Nanobody variants against a pyridoxamine 5'-phosphate oxidase domain protein

The target is a pyridoxamine 5'-phosphate oxidase N-terminal domain-containing protein from Actinomycetes: MAEHIDDATARFLGGVMPVIVGTRRRNGTVKLNPAWYEFRDGHFWLNSWRGAYWLAHVERERQATLLFVDPQDMYRVVHVEAGLVRTATEAAGAHMDRLSHRYRGEPYRARFPQQRVVIELAPRSVRSTLDRPSVRSTLDRPSVRSTLDPR

The starting nanobody, numbered sequentially along its chain, is: EVQLVESGGGLVQPGGSLRLSCAASRFIFLFYTMYWVRQAPGKGLEWVSEIAALGGDTKYPDSVKGRFTISRDNAKNTLYLQMNSLRPEDTAVYYCAAAFGEISAGELEFIEYRGQGTLVTVSS

Backbone model:
Amino acid sequence: MAEHIDDATARFLGGVMPVIVGTRRRNGTVKLNPAWYEFRDGHFWLNSWRGAYWLAHVERERQATLLFVDPQDMYRVVHVEAGLVRTATEAAGAHMDRLSHRYRGEPYRARFPQQRVVIELAPRSVRSTLDRPSVRSTLDRPSVRSTLDPR
Amino acid sequence: EVQLVESGGGLVQPGGSLRLSCAASRFIFLFYTMYWVRQAPGKGLEWVSEIAALGGDTKYPDSVKGRFTISRDNAKNTLYLQMNSLRPEDTAVYYCAAAFGEISAGELEFIEYRGQGTLVTVSS
């Protein structure tokens, strides 16, 4: 059921960038939410809070759309349809702390860490422009940066 | 450096209205959930409103629901709070705040950035 992600795509997904999480509301419209993630062991590990709308959508639909755009080259894009493997509250505060270190270089100051939820998503399909010739040199357009580079 | 600058506070009579603005700069405003929080004299911070990243869903606590409306203009990097039917208990310093992605309403310690505040005084 999970699709294998090749080495080049895995290296891309190992970078520090936001993921845009697409979920579906009850009325059929799409919600887009930027989030932190980690790609590890072929799966995507995200963190949310029990009251977040996008978490409720993922739990109901048992799937989410993930979009990754290279902050340094907007033509390098990875699009994943992912399935929900599980959610967990155990160690979810520590997981958020690790994500905070990855993105911000500092621990997460969680007041209610028992409210955090780890979300494990498995890739069901992957579409990518990583194998295509770059058009960046002909357009000379810089990638979005600064606030997407948490250092 | 992220900058958030609030304006629009002032003295208003009970039942009156004010519109607060927050000018945001030096970050990708679109990717941040924006908040209004307030601090009344001698009290802790209170969450007042939330508008999700990408111009999405809004949330309010019961104390202001129906009276306050949060909005954002992503083209102008500006956050707004329309406050109607103001009461003396709404008197506070109001802060604009930002956090990347979606963070729980009422989890004020998760807010990454906060401005310097604008004072709203509701009294006759």

Every structure and effect on binding described here comes from computation, not experiment.

The first step makes F31Y in CDR1 and A53F in CDR2. The starting design has no reliable pose, so neither old residue has assignable contacts. Predicted binding weakens. The variant cannot be placed with confidence either, leaving the loss unexplained, and the start remains the working design.

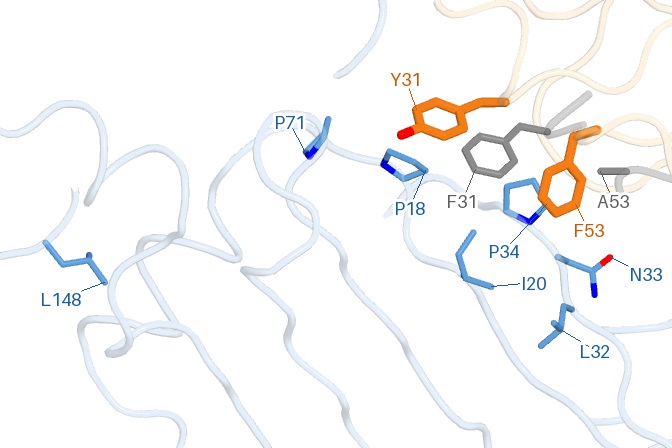
F31Y and A53F near target Pro18, Ile20 and Pro34, with old side chains gray, new ones orange and target residues blue. The close-ups each come from a single predicted structure, whose polar contacts are dashed; only those that persist from model to model count as bonds in the text.

The next step changes four CDR3 residues whose partners are likewise unknown: E102M, A105V, E109D and F110E. According to the prediction, this variant binds worse than the working design. Its pose is too uncertain to suggest why, and the mutations are dropped.

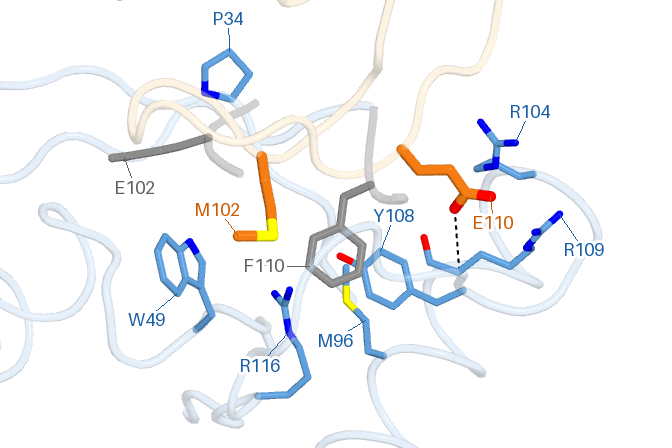
F110E and E102M with target Trp49, Met96, Arg104 and Tyr108.

I103N replaces a CDR3 isoleucine, again without assignable contacts. Against this target, the mutation is predicted to be strongly favorable, and it enters the working design. A credible pose appears, with Asn103 resting against target Trp36 and Met96 and making backbone hydrogen bonds to target Tyr108 and Arg116. Since those bonds use the main chain, asparagine may help by allowing a loop shape that the beta-branched isoleucine resists.

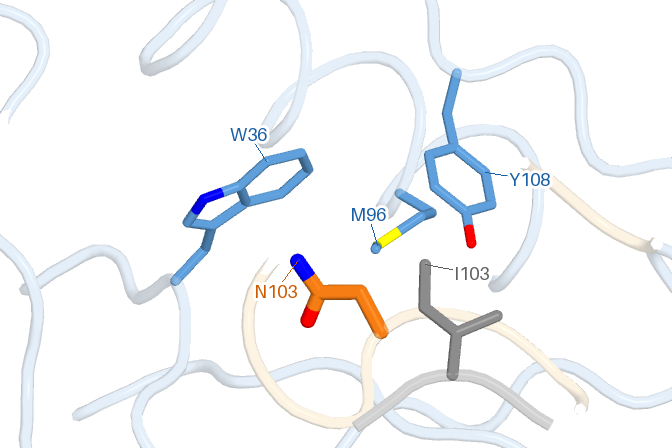
I103N among target Trp36, Met96 and Tyr108.

G55Q and L108Y alter a CDR2 glycine with no lasting contact and a CDR3 leucine that grazes target Arg111. The pair is computed to be favorable for binding and is carried forward. Gln55 lies against target Lys31 and Leu32 and hydrogen-bonds to the backbone of Val30 and Leu32, while the binder's Tyr108 only brushes target Phe112. The glutamine looks the likelier contributor, but CDR3 contacts also rearrange and neither mutation is tested alone.

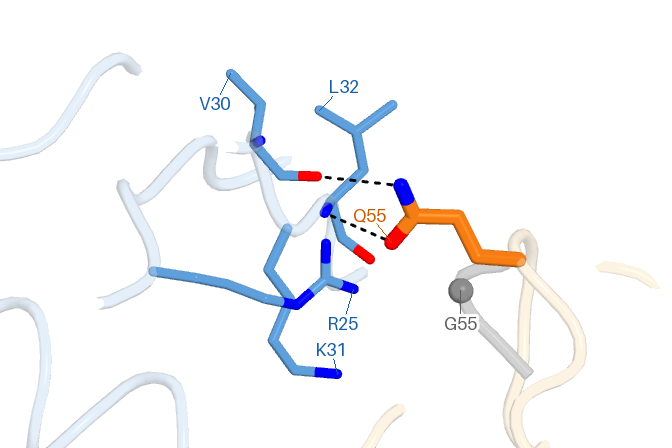
G55Q beside target Val30, Lys31 and Leu32.

Q55D and N103D turn two amides into acids: the glutamine just added, and the asparagine held by target Met96, Tyr108 and Arg116. The predicted outcome is a large loss of affinity, so the working design stands. The pose shifts, with Asp55 forming salt bridges to target Arg25 and Lys31, and Asp103 moving to target Lys31, Ala52 and Tyr53. A charge at 103 may pull CDR3 out of its largely nonpolar seat.

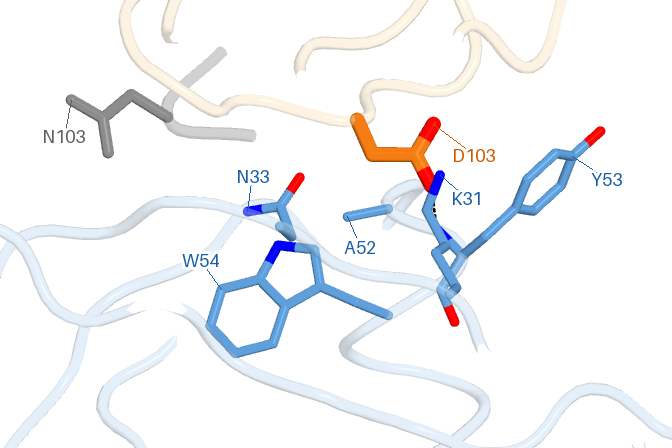
N103D with target Lys31, Ala52 and Tyr53, the old binder overlaid on the new pose.

The following step combines L54F, Q55D, A105G and Y108L. Leu54 sits on target Ile20, Leu32 and Pro34, Gln55 bonds to the target backbone, Ala105 meets target Trp49, and the binder's Tyr108 skims target Phe112. Given these mutations, the binder is expected to bind better, and all four are kept. Phe54 adds target Asn33 to the leucine's contacts, and Asp55 pairs with target Arg25 and Lys31. Gly105 makes only light contacts, and the restored Leu108 bonds through its backbone to target Arg111. Broader packing, matched charges and a freer loop could each contribute.

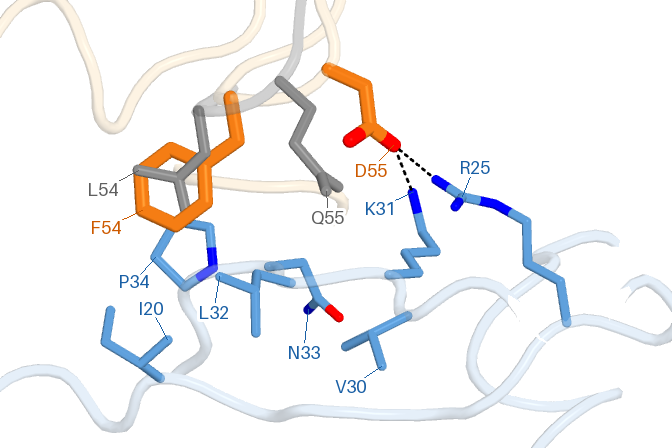
L54F and Q55D with target Ile20, Arg25, Lys31 and Pro34.

F100G, N103D, G106S and E109D all fall in CDR3. Phe100 covers target Pro18, Pro34, Ala35 and Trp36, Asn103 sits against target Trp36 and Met96, and the Gly106 backbone bonds to target Gln114. Glu109 runs along the target loop from Tyr108 to Gln114 and forms a salt bridge with Arg116. Predicted binding is greatly weakened, and the set is discarded. No dependable pose remains, perhaps because several anchors change at once.

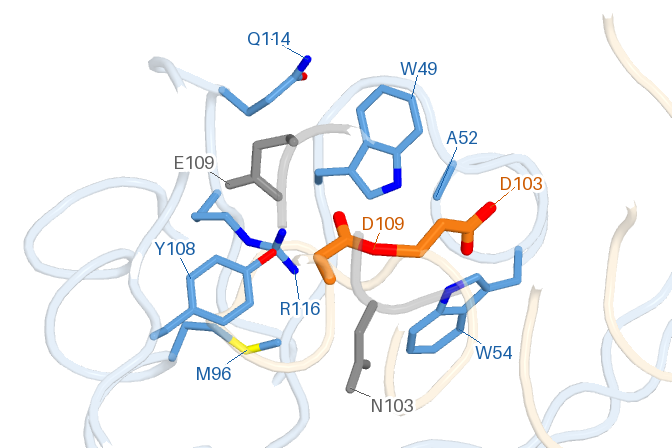
N103D and E109D near target Met96, Tyr108 and Arg116, the variant overlaid on the earlier pose.

F54T, F100V, G105Y and E109F replace both phenylalanines that share target Pro34, the glycine near target Trp49 and the glutamate paired with target Arg116. According to the prediction, the variant binds far worse than the working design, which is retained. It cannot be placed reliably, so lost aromatic surface and lost charge are only plausible causes.

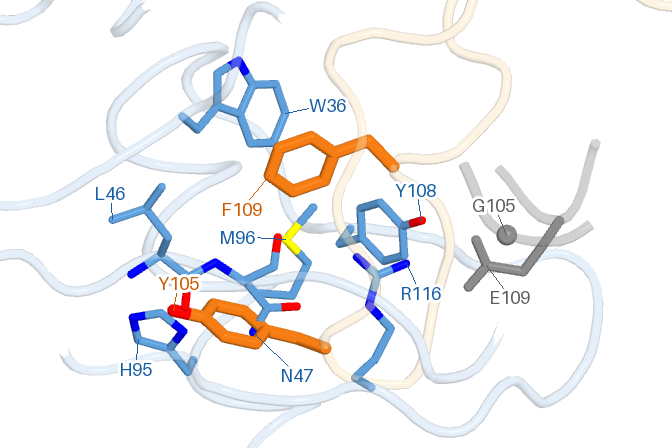
G105Y and E109F near target Trp36, Met96 and Tyr108, the variant overlaid on the earlier pose.

G106R puts a long cationic side chain on the glycine whose backbone bonds to target Gln114. Against this target it is computed to be unfavorable and is set aside. Arg106 merely grazes target Trp49, the bond disappears, and Asn103 leaves target Trp36. The loop probably needs glycine's flexibility here.

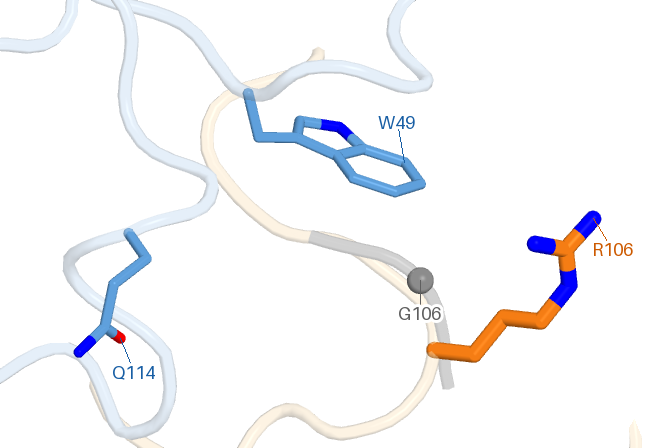
G106R with target Trp49 and Gln114.

F54M and F100I exchange the two rings around target Pro34 for nonaromatic hydrophobic side chains. The predicted outcome is a large drop in affinity, and neither is kept. Met54 loses target Ile20 and Asn33, while Ile100 loses target Pro18 and Ala35. This patch seems to reward broad, flat side chains, although the two positions' shares cannot be separated.

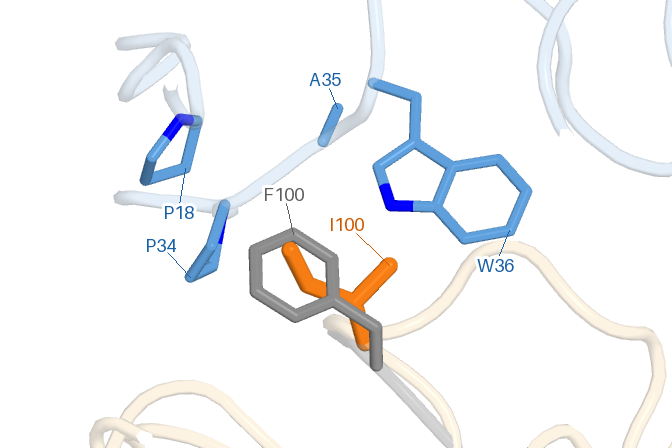
F100I with target Pro18, Pro34, Ala35 and Trp36.

D55N neutralizes the aspartate that pairs with target Arg25 and Lys31. Given this mutation, the binder is expected to bind far worse, so Asp55 stays. Asn55 hydrogen-bonds to the backbone of target Val30 and Leu32, as glutamine did, but both salt bridges are gone. Because the side chains are so alike in shape, charge is the likely difference, and a new bridge from binder Asp57 to target Arg25 does not make up for it.

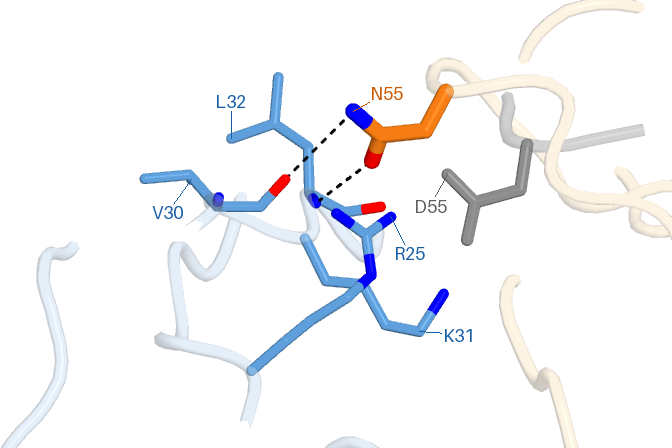
D55N with target Arg25, Val30, Lys31 and Leu32.

G105Y enlarges a glycine that lightly touches target Trp49, Tyr108, Gln114 and Arg116. Modelled binding is much weaker than for the working design, which keeps its glycine. Tyr105 lies against target Trp49 and Phe112, but Asn103 loses its packing with target Trp36 and Met96. The added bulk seems to displace a more valuable neighbor.

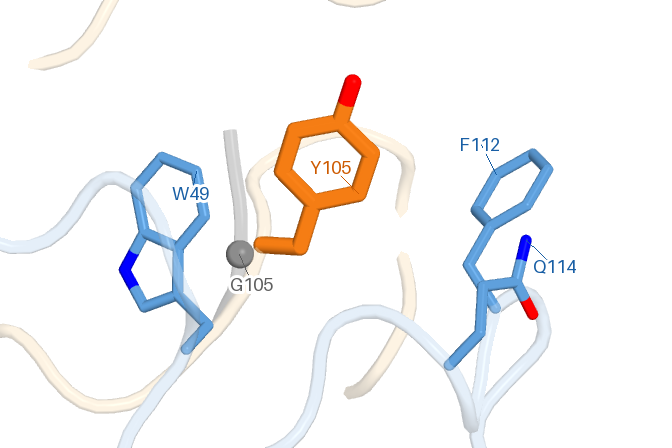
G105Y with target Trp49, Phe112 and Gln114.

G101S adds a small polar side chain to a glycine that just reaches target Pro34. The prediction has this variant binding far worse, and it is dropped. Ser101 has no persistent target contact, and CDR2 even gains some, so contacts do not explain the loss. A backbone conformation peculiar to glycine is one possibility.

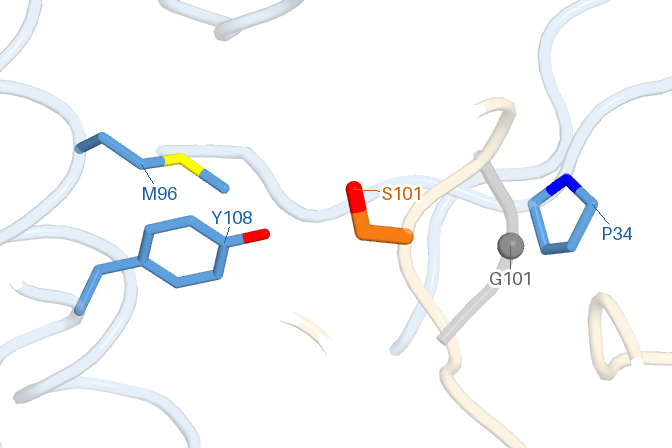
G101S with target Pro34, Met96 and Tyr108.

F100Y, S104G, G105R and I111L come together. Phe100 spans target Pro18 and Pro34 to Trp36, the Ser104 backbone bonds to target Trp49, Gly105 lies beside that tryptophan, and Ile111 leans on target Arg111. The combination is predicted to be unfavorable against the target and is not adopted. Tyr100 loses target Pro18, Gly104 loses the backbone bond, and Leu111 keeps only a glancing contact. These losses may outweigh Arg105's closer contacts with target Trp49, Phe112 and Gln114.

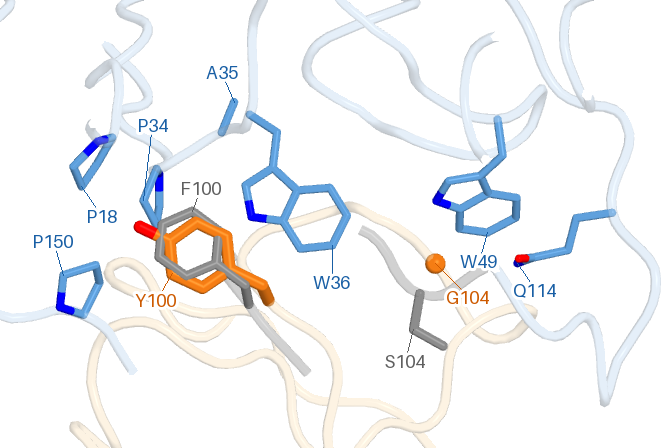
F100Y and S104G with target Pro18, Pro34, Trp36 and Trp49.

Another step joins F100Y with G106Y, E107L and E112R. Besides Phe100 on its proline patch, these alter Gly106 and Glu107, whose backbones bond to target Gln114 and Arg111 respectively, and Glu112, which rests on target Arg104. The set is computed to be very unfavorable for binding and is rejected. The pose shifts: Tyr106 meets target Trp36, which Tyr100 and Asn103 give up, Leu107 finds no stable partner, and Arg112 pairs with target Glu106. Bulk at 106 may be reshaping the loop, though it is not isolated here.

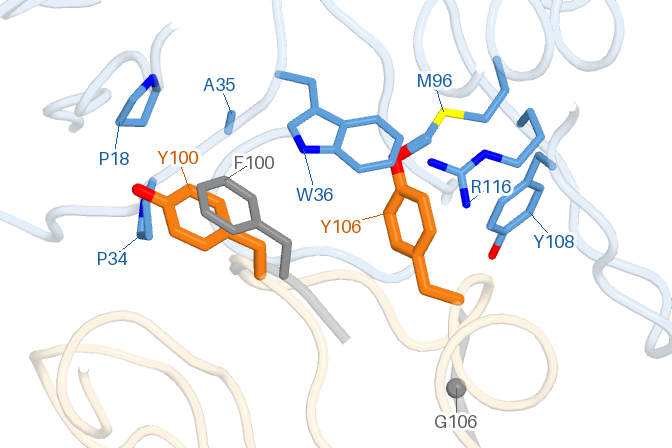
F100Y and G106Y with target Pro18, Pro34 and Trp36.

L108E places an acid where the leucine's backbone bonds to target Arg111. The predicted outcome is a loss of affinity, and leucine stays. Glu108 gains packing with target Phe112 and a salt bridge to target Arg116 but loses the backbone bond. That arginine already pairs with binder Glu109, so a second acid may add little.

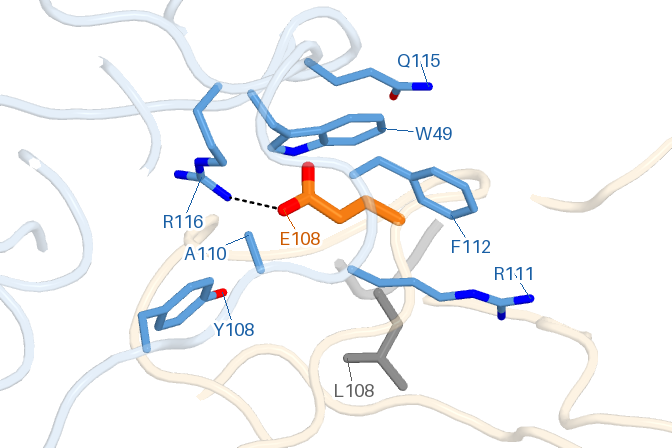
L108E with target Arg111, Phe112 and Arg116, the old binder overlaid on the new pose.

L108V shortens the same leucine beside target Arg111. Given valine, the binder is expected to bind worse, and the working design is unchanged. Val108 settles against target Trp49 and Phe112 without the backbone bond. As with glutamate, the new side-chain contacts seem worth less than the main-chain arrangement they replace.

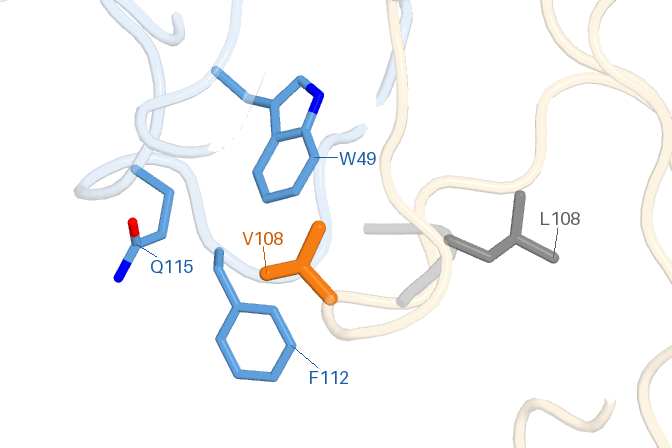
L108V with target Trp49 and Phe112, the old binder overlaid on the new pose.

The best design carries L54F, G55D, I103N and A105G relative to the start and is predicted to bind far better, with a confidently modelled interface: EVQLVESGGGLVQPGGSLRLSCAASRFIFLFYTMYWVRQAPGKGLEWVSEIAAFDGDTKYPDSVKGRFTISRDNAKNTLYLQMNSLRPEDTAVYYCAAAFGENSGGELEFIEYRGQGTLVTVSS

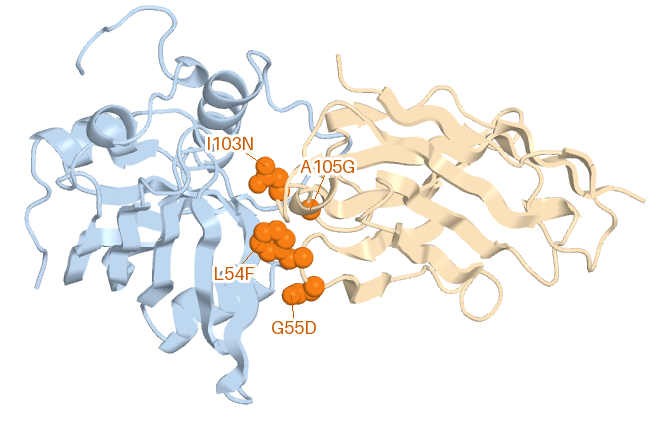
The whole final complex, target pale blue and binder pale orange, with side chains that differ from the start as orange spheres.

The predictions favor a binder that surrounds target Pro34 with phenylalanines at 31, 54 and 100 and offers aspartate at 55 to target Arg25 and Lys31. In CDR3 they favor asparagine at 103, against target Trp36 and Met96, with glycines at 101, 105 and 106 and leucine at 108, apparently so that the loop's backbone can hydrogen-bond to the target. Binder Glu109 also makes extensive contacts, including a salt bridge to target Arg116. Single mutations support the choices at 55, 101, 103, 105, 106 and 108, whereas the phenylalanines and Glu109 are tested only in combinations.

The predictions argue against neutralizing Asp55, shrinking the rings at 54 and 100, adding side chains to the CDR3 glycines, and placing isoleucine or, less certainly, aspartate at 103. A new side-chain contact appears to be a poor trade when it unseats Asn103 or costs CDR3 a backbone hydrogen bond.